# Designing a minibinder for archaeal Rpo11

Rpo11 is a subunit of the DNA-directed RNA polymerase of Archaea. Its binding site here spans helices, strands and nearby loops, mixing hydrophobic and acidic side chains.

Target sequence: MQPYIVEKTDDSVTIAFKDANLTLITPLMDALYKDDNVELVRYIDKHPELEDRRLYVKVKSGSPIEAIEKASDAVSEYYSVKE

Starting sequence of the 94-residue binder: SKELFELMYLLYEADENLEKKAKKILKKYGVDENELVKEFEKDKEKAYKKLKKYYNIMKKSKEYTALYYLGYRLRKKGKLGKKLMNYLMYLANQ

The two are predicted to dock like this:
């Protein structure tokens, strides 16, 4: 999976994924949905043969990148139980 | 997972404040990727044990971002750094 930024504003970011992996993306979205600072989470998969899949995140305040980092910590905690 | 490392690498490239926070955490735990690579040249087993020790300490403290940032720094240290990064990813995926 190779992520790259497509668009970034003061309160939102869109990340595209080459060879998107739902095993990561699904729990990442779940963590984002539970974050009170996250206004909107959208996974965009309209034309998979023509366009890479995208994750859109908009926050109420602060940095959308930091919101994704916080969600990644939650996902990492979740996987740490697999030991 | 490998995918989380790749995502976090993108985030560090995109946000200097996030990178600065991760650097502070590595410094707090006395983690130095340059010294790990130097030790790896001398004694591979000792370097792997030291890396595992850092992993366990930061995992217990739930400093997952710092673990990913350590991987990010190791990735940039040539072939020896990438071997250490691969071991870190192996530990994280168990």
């Amino acid at each position: 999976m190779q992520p790259y930024i497509v668009e970034k504003t003061d309160d939102s970011v869109t990340i595209a994924f080459k060879d998107a992996n739902l095993t990561l993306i699904t729990p990442l979205m779940d963590a984002l949905y539970k974050d009170d600072n996250v206004e909107l989470v959208r996974y965009i998969d309209k034309h998979p043969e023509l366009e890479d899949r995208r994750l859109y995140v908009k926050v109420k305040s602060g940095s959308p990148i930091e919101a994704i980092e916080k969600a990644s910590d939650a996902v990492s905690e979740y996987y740490s139980v697999k030991e | 997972s490998k995918e989380l490392f790749e995502l976090m690498y993108l985030l560090y490239e995109a946000d200097e404040n996030l990178e600065k926070k991760a650097k502070k955490i590595l410094k707090k735990y006395g983690v130095d990727e340059n010294e790990l690579v130097k030790e790896f040249e001398k004694d591979k087993e000792k370097a792997y044990k030291k890396l595992k020790k850092y992993y366990n300490i930061m995992k217990k403290s739930k400093e997952y971002t710092a673990l990913y940032y350590l991987g990010y720094r190791l990735r940039k240290k040539g072939k020896l750094g990438k071997k250490l990064m691969n071991y870190l990813m192996y530990l994280a995926n168990q």

All structures and binding outcomes are computed estimates, and none has been measured. Each step swaps binder residues in the baseline, the best design so far. Contacts name the binder residue first and its target partners after.

## Helix 1 and the supporting helices

Problem 1. Leu7 grazes a hydrophobic patch including target Leu28 and Ile68, Leu18 rests on Glu69, and Tyr64 lies across Asp73, Ser76 and Glu77. Does p.Leu7Val + p.Leu18His + p.Tyr64Leu improve predicted binding over the baseline?

Solution. No, predicted binding declines sharply, and no reliable pose emerges. Valine may be too short to reach the patch, but any of the swaps could be responsible.

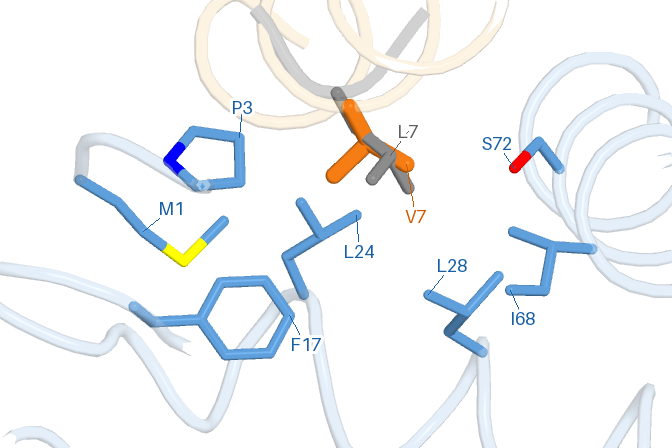
p.Leu7Val near target Leu28 and Ile68, with the old side chain gray, the new one orange and target residues blue. Here and below, any dashes link polar atoms that lie close in one sampled model; the discussion ignores those that don't recur across predictions.

Problem 2. Leu4 touches target Leu24 and Ser72, Met8 touches Glu69, and Lys59 meets Ser80 and salt-bridges Glu83. True or false: p.Leu4Gln + p.Met8Val + p.Lys59Tyr is predicted to bind about as well as the baseline?

Solution. False; predicted binding is worse. Gln4 adds hydrogen bonds to target Ser72 and Ser76, but Val8 loses Glu69 and Tyr59 loses the salt bridge. These losses may outweigh the gains.

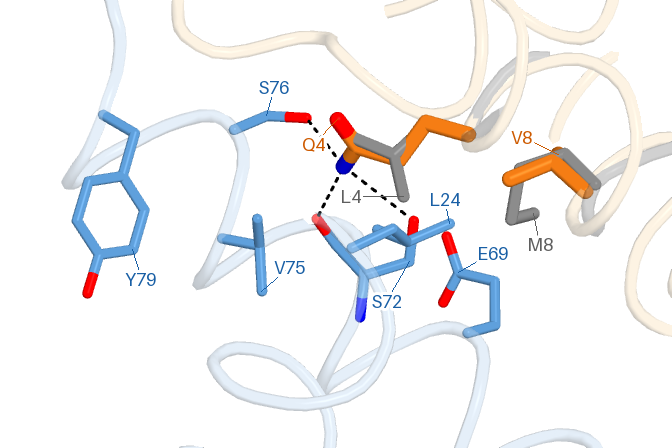
p.Leu4Gln and p.Met8Val with target Leu24, Glu69, Ser72 and Ser76.

Problem 3. Glu3 touches target Met1 and Leu24 and hydrogen-bonds to Asn21, Met8 meets Glu69, and Leu11 nestles against Ile65, Ile68 and Glu69. Is predicted binding stronger or weaker with p.Glu3Arg + p.Met8Asn + p.Leu11Tyr?

Solution. Much weaker, with no dependable pose. Tyrosine may crowd the target's isoleucines, though the charge reversal at binder position 3 could also matter.

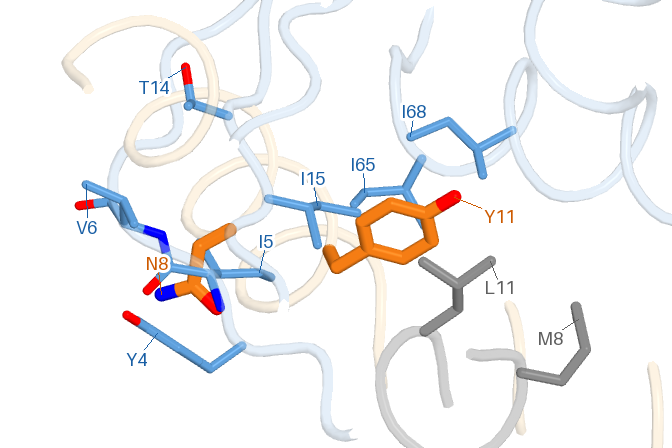
p.Leu11Tyr and p.Met8Asn, overlaid on the baseline pose, with target Ile15, Ile65 and Ile68.

Problem 4. Glu3 and Met8 sit as before, while Thr65 hydrogen-bonds to target Glu69 and Asp73. Does p.Glu3Asp + p.Met8Arg + p.Thr65Ser disrupt the modelled association?

Solution. No, modelled association improves, and this becomes the baseline. Arg8 salt-bridges target Glu69 and Asp73 and hydrogen-bonds to Ser72, while Ser65 keeps only faint contact. Asp3 holds Asn21 and adds a hydrogen bond to Met1's backbone. Leu7 settles onto Leu28 and Ile68, and Leu4 shifts from Ser72 to Val75. A positive charge between two acids plausibly helps, although no swap is isolated.

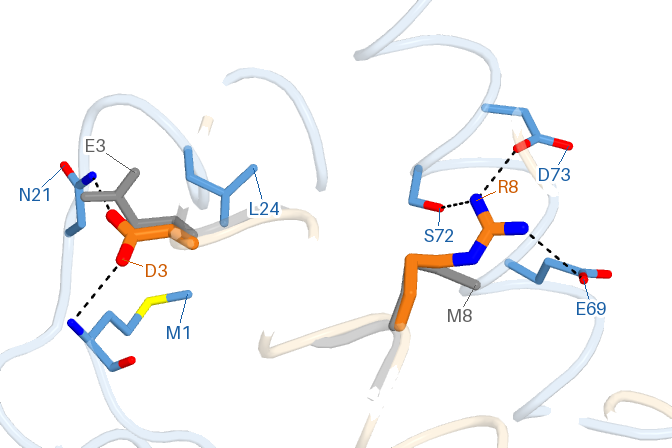
p.Glu3Asp and p.Met8Arg with target Met1, Asn21, Glu69, Ser72 and Asp73.

Problem 5. Asp3 holds target Met1 and Asn21, Arg8 bridges Glu69 and Asp73, and Lys62 pairs with Glu77. What is the predicted verdict on p.Asp3Glu + p.Arg8Met + p.Lys62Gly?

Solution. Unfavorable: far weaker predicted binding. The salt bridges from binder positions 8 and 62 vanish, as does the hydrogen bond to target Met1, and Leu7 leaves its patch. Charge pairing probably matters along this acidic helix.

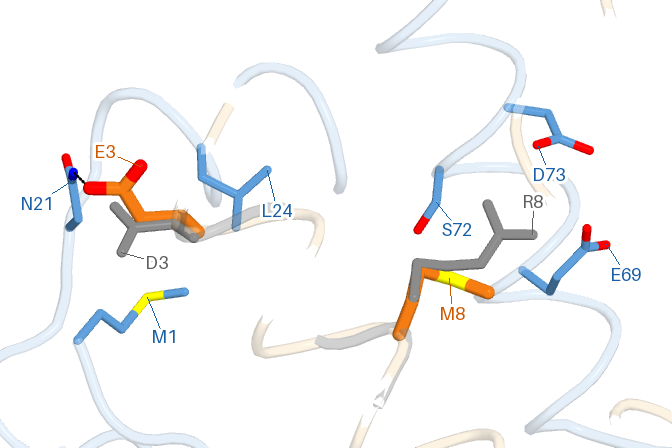
p.Asp3Glu and p.Arg8Met with target Met1, Asn21, Glu69 and Asp73.

## The leucine face of helix 1

Problem 6. Leu7 contacts target Leu28 and Ile68, Leu10 covers Pro3, Tyr4, Ile5 and Ile15, and Gln94 brushes Glu83. Does p.Leu7Gln + p.Leu10Phe + p.Gln94Asn improve predicted binding?

Solution. No, predicted binding falls steeply, and the pose is uncertain. A polar amide likely suits the hydrophobic patch poorly.

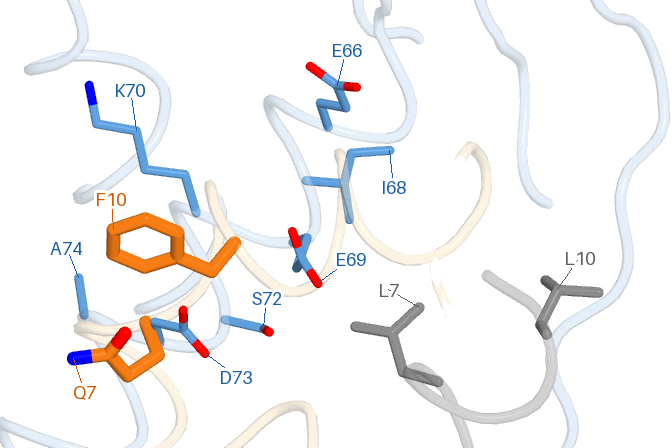
p.Leu10Phe and p.Leu7Gln, overlaid on the baseline pose, with target Ile68, Glu69 and Ser72.

Problem 7. Asp3 bonds to target Met1 and Asn21, Leu4 touches Leu24 and Val75, and Tyr12 skims Glu69. True or false: p.Asp3Asn + p.Leu4Tyr + p.Tyr12Met and the baseline are predicted to bind about equally?

Solution. True, and the baseline stays. Tyr4 adds contacts with target Leu28 and Ser72 and a hydrogen bond to Leu24's backbone. Asn3 loses its hydrogen bonds, and Met12 makes no lasting contact. Gains and losses may cancel.

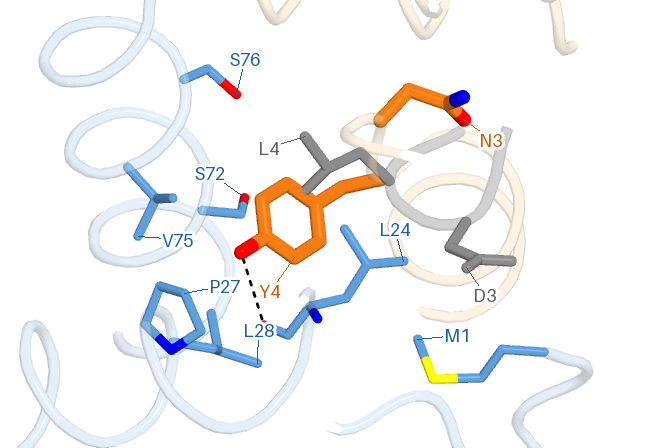
p.Leu4Tyr and p.Asp3Asn with target Met1, Leu24, Leu28 and Val75.

Problem 8. Leu4 meets target Leu24 and Val75, Leu11 meets Ile65, Ile68 and Glu69, and Leu18 now meets Ile65, Glu66 and Glu69. Is predicted binding stronger or weaker with p.Leu4Glu + p.Leu11Lys + p.Leu18Phe?

Solution. Far weaker, without a trustworthy pose. Burying charges against hydrophobic side chains costs them their water, which may explain the drop.

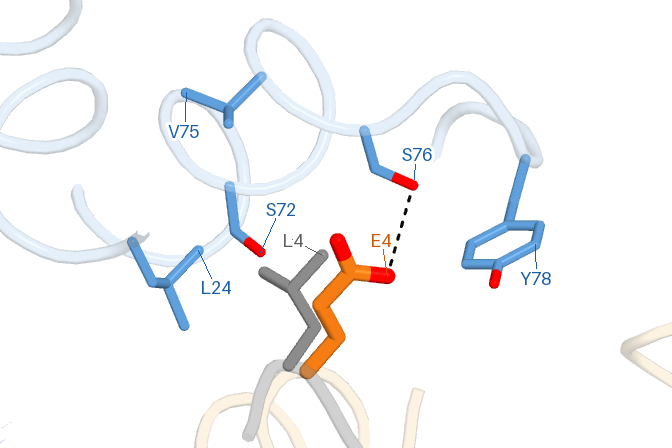
p.Leu4Glu with target Leu24, Ser72 and Val75.

Problem 9. Leu7 sits on target Leu28 and Ile68, loop residue Asp15 touches Ile65 near the like-charged Glu66, and Leu18 adjoins Ile65, Glu66 and Glu69. Does p.Leu7Lys + p.Asp15Ser + p.Leu18Met disrupt the modelled association?

Solution. Yes, modelled association suffers badly, and no firm pose is found. As with valine and glutamine, losing Leu7 accompanies a lost pose, suggesting a need for both reach and hydrophobicity.

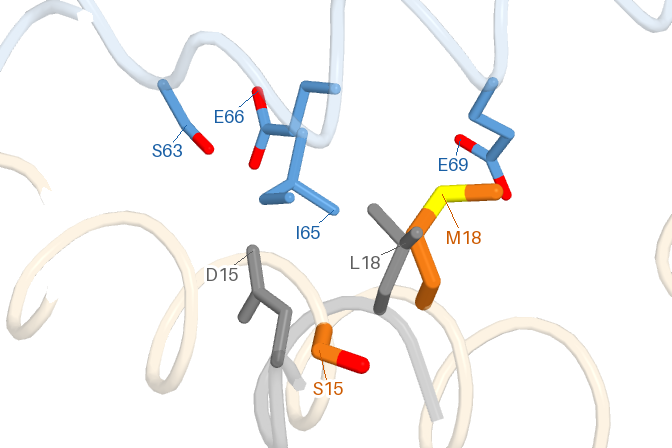
p.Leu18Met and p.Asp15Ser, overlaid on the baseline pose, with target Ser63, Ile65, Glu66 and Glu69.

Problem 10. Leu4 contacts target Leu24 and Val75, Arg8 bridges Glu69 and Asp73, and Leu11 contacts Ile65, Ile68 and Glu69. What is the predicted verdict on p.Leu4Trp + p.Arg8His + p.Leu11Met?

Solution. Unfavorable: weaker predicted binding. Trp4 also reaches target Leu28 and Ser72, and Met11 keeps leucine's partners. However, His8 retains only the Ser72 hydrogen bond, and Leu7 loses its packing. Shorter, mostly neutral histidine probably cannot replace arginine's salt bridges.

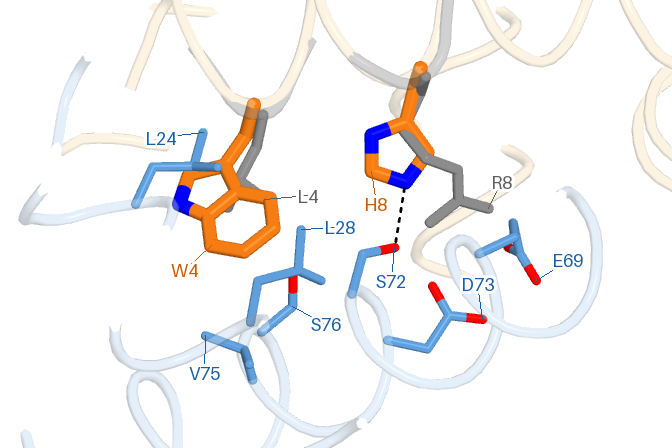
p.Leu4Trp and p.Arg8His with target Leu24, Leu28, Glu69, Ser72 and Asp73.

## Helices 4 to 6 and their neighbors

Problem 11. Tyr48 and Ser61 in helix 4 and Ala92 in helix 6 make no stable contact with the target. Does p.Tyr48Glu + p.Ser61Asp + p.Ala92Ser improve predicted binding?

Solution. Yes, predicted binding improves, making this the baseline. Ser92 just grazes target Glu83, while Glu48 and Asp61 have no steady partners. The contacts do not explain the gain.

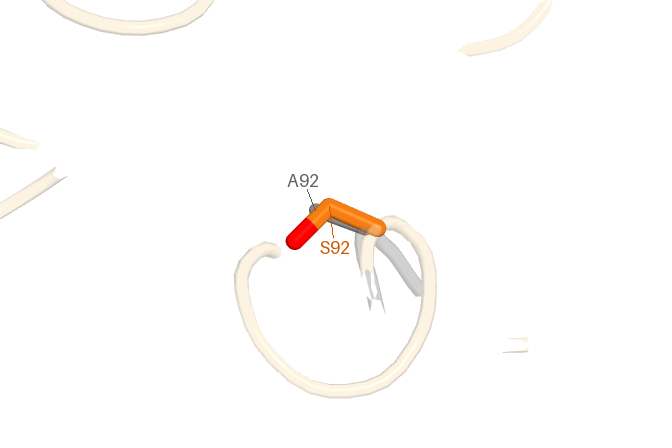
p.Ala92Ser, with no target residue close enough to be drawn.

Problem 12. Arg8 bridges target Glu69 and Asp73, Tyr64 covers Asp73, Ser76 and Glu77, and Gln94 brushes Glu83. True or false: p.Arg8Leu + p.Tyr64Met + p.Gln94Leu leaves predicted binding about equal?

Solution. False; predicted binding is far worse. Leu8 touches only target Ser72, Met64 keeps only Ser76, and Leu94 skims Ser76 and Tyr79. Leu7 again loses its patch. Leaving the acids unpartnered is a likely cost.

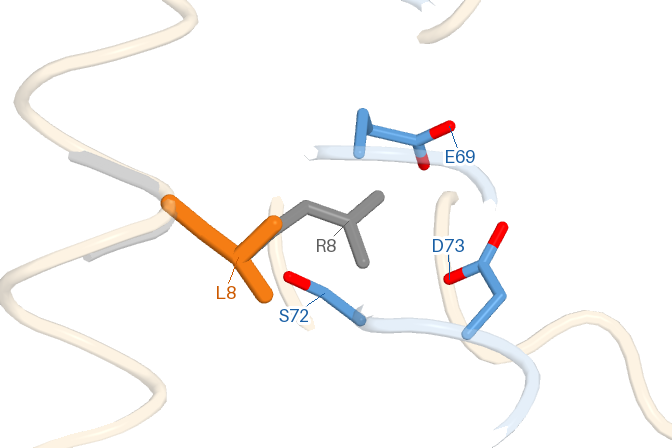
p.Arg8Leu with target Glu69, Ser72 and Asp73.

Problem 13. Leu10 covers target Pro3, Tyr4, Ile5 and Ile15, Lys59 pairs with Glu83, and Tyr64 spans Asp73, Ser76 and Glu77. Is predicted binding stronger or weaker with p.Leu10Phe + p.Lys59Ile + p.Tyr64Asn?

Solution. Weaker. Phe10 keeps leucine's partners, so it probably does not explain step 6's lost pose alone, but Ala14 loses its backbone hydrogen bond to target Lys8. Ile59 gives up the salt bridge, and Asn64 scarcely reaches the helix. Each loss could contribute.

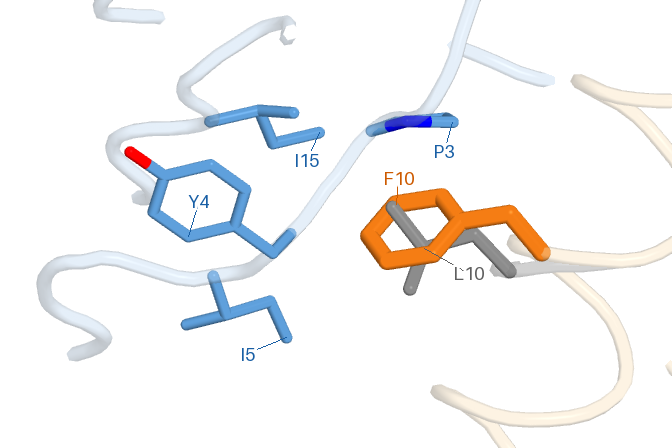
p.Leu10Phe with target Pro3, Tyr4, Ile5 and Ile15.

Problem 14. Glu6 rests on target Pro3, Tyr64 spans Asp73, Ser76 and Glu77, and Ser65 skims Glu69 and Asp73. Does p.Glu6Tyr + p.Tyr64Asn + p.Ser65His disrupt the modelled association?

Solution. Yes, modelled association weakens. Tyr6 keeps target Pro3 and His65 hydrogen-bonds to Glu69, but Asn64 makes little contact, Lys62 loses Glu77, and Tyr68 no longer packs against Ser76. Tyr64's broad ring may support this whole region.

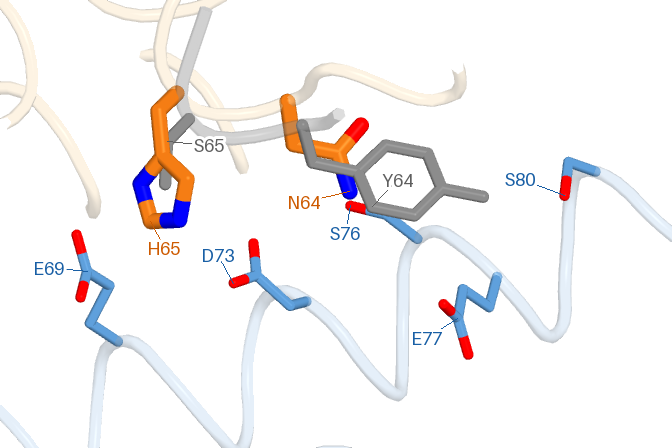
p.Tyr64Asn and p.Ser65His with target Glu69, Asp73, Ser76 and Glu77.

## The loop after helix 1 and the flanking contacts

Problem 15. Asp15 hydrogen-bonds to target Ser63 and touches Ile65 near Glu66, Ser65 skims Glu69 and Asp73, and Asn93 brushes Glu83. What is the predicted verdict on p.Asp15Asn + p.Ser65Glu + p.Asn93Leu?

Solution. Unfavorable: much weaker predicted binding. Asn15 trades its bond with target Ser63 for one with Glu66, and Leu93 has no steady partner. Glu65 puts negative charge beside Glu69 and Asp73, while Tyr64 slips off Asp73 and Glu77. Repulsion is a plausible cause.

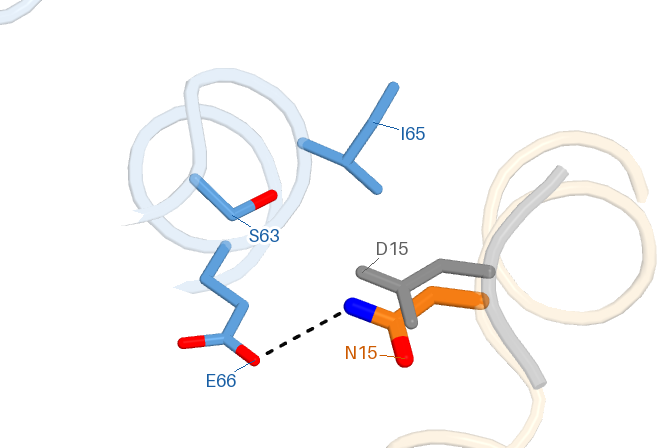
p.Asp15Asn with target Ser63, Ile65 and Glu66.

Problem 16. Glu6 touches target Pro3, Leu18 touches Glu66 and Glu69, and Gln94 grazes Glu83. Does p.Glu6Asp + p.Leu18Val + p.Gln94Asn improve predicted binding?

Solution. No, predicted binding declines. Asp6 only brushes target Met1 and Pro3, Val18 and Asn94 lose contact, and Leu7 leaves its patch. The shorter side chains seem to lack reach.

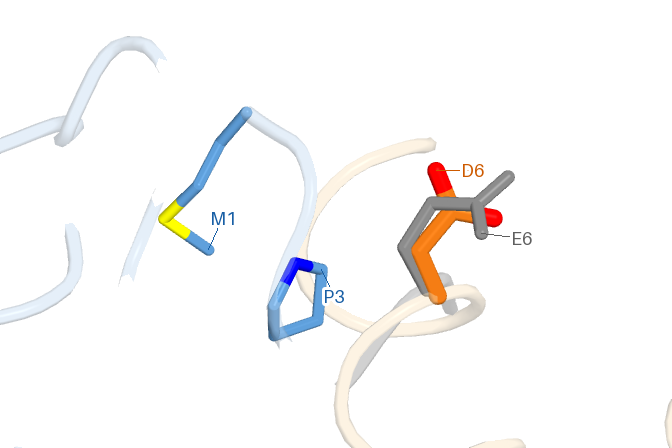
p.Glu6Asp with target Met1 and Pro3.

Problem 17. Asp3 bonds to target Met1 and Asn21, Leu4 meets Leu24 and Val75, and Arg8 bridges Glu69 and Asp73. True or false: p.Asp3Glu + p.Leu4Phe + p.Arg8Met is predicted to match the baseline?

Solution. False; predicted binding is far worse. Phe4 adds contact with target Ser72, but Glu3 loses the Met1 hydrogen bond, Met8 forms no salt bridges, and Leu7 loses its packing. This echoes step 5 with Lys62 intact, pointing toward the two shared swaps.

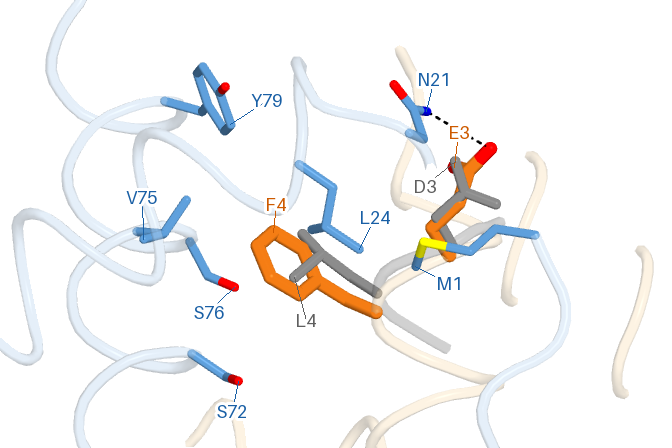
p.Leu4Phe and p.Asp3Glu with target Met1, Asn21, Leu24 and Val75.

## What Rpo11 asks of a binder

The best design comes from step 11 and carries p.Glu3Asp + p.Met8Arg + p.Tyr48Glu + p.Ser61Asp + p.Thr65Ser + p.Ala92Ser. It is predicted to bind far better than the start, with a confidently modelled interface.

Final sequence: SKDLFELRYLLYEADENLEKKAKKILKKYGVDENELVKEFEKDKEKAEKKLKKYYNIMKKDKEYSALYYLGYRLRKKGKLGKKLMNYLMYLSNQ

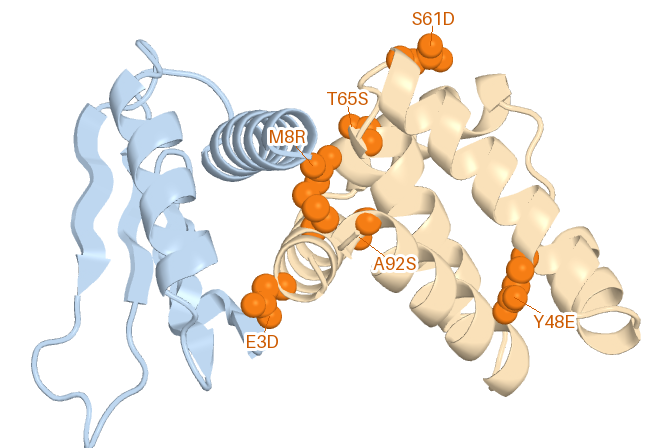
The final complex, with the target pale blue, the binder pale orange and side chains that differ from the start as orange spheres.

The predictions favor a hydrophobic face on helix 1: Leu7 on target Leu28 and Ile68, Leu10 on the strands, and Leu11 on Ile65 and Ile68. Binder position 4 appears to accept leucine or tyrosine against target Leu24 and Val75. Nearby, Asp3 supplies hydrogen bonds to target Met1 and Asn21.

They also favor long, positive side chains facing the target's acids: Arg8 for Glu69 and Asp73, Lys62 for Glu77, and Lys59 for Glu83. Tyr64's ring and Leu18's reach add packing alongside.

Since swaps always come in groups, these assignments remain inferences. The predictions argue against charged or polar replacements for Leu7, charges elsewhere on the leucine face, replacing Arg8, shrinking Tyr64 or Leu18, and placing an acid at binder position 65.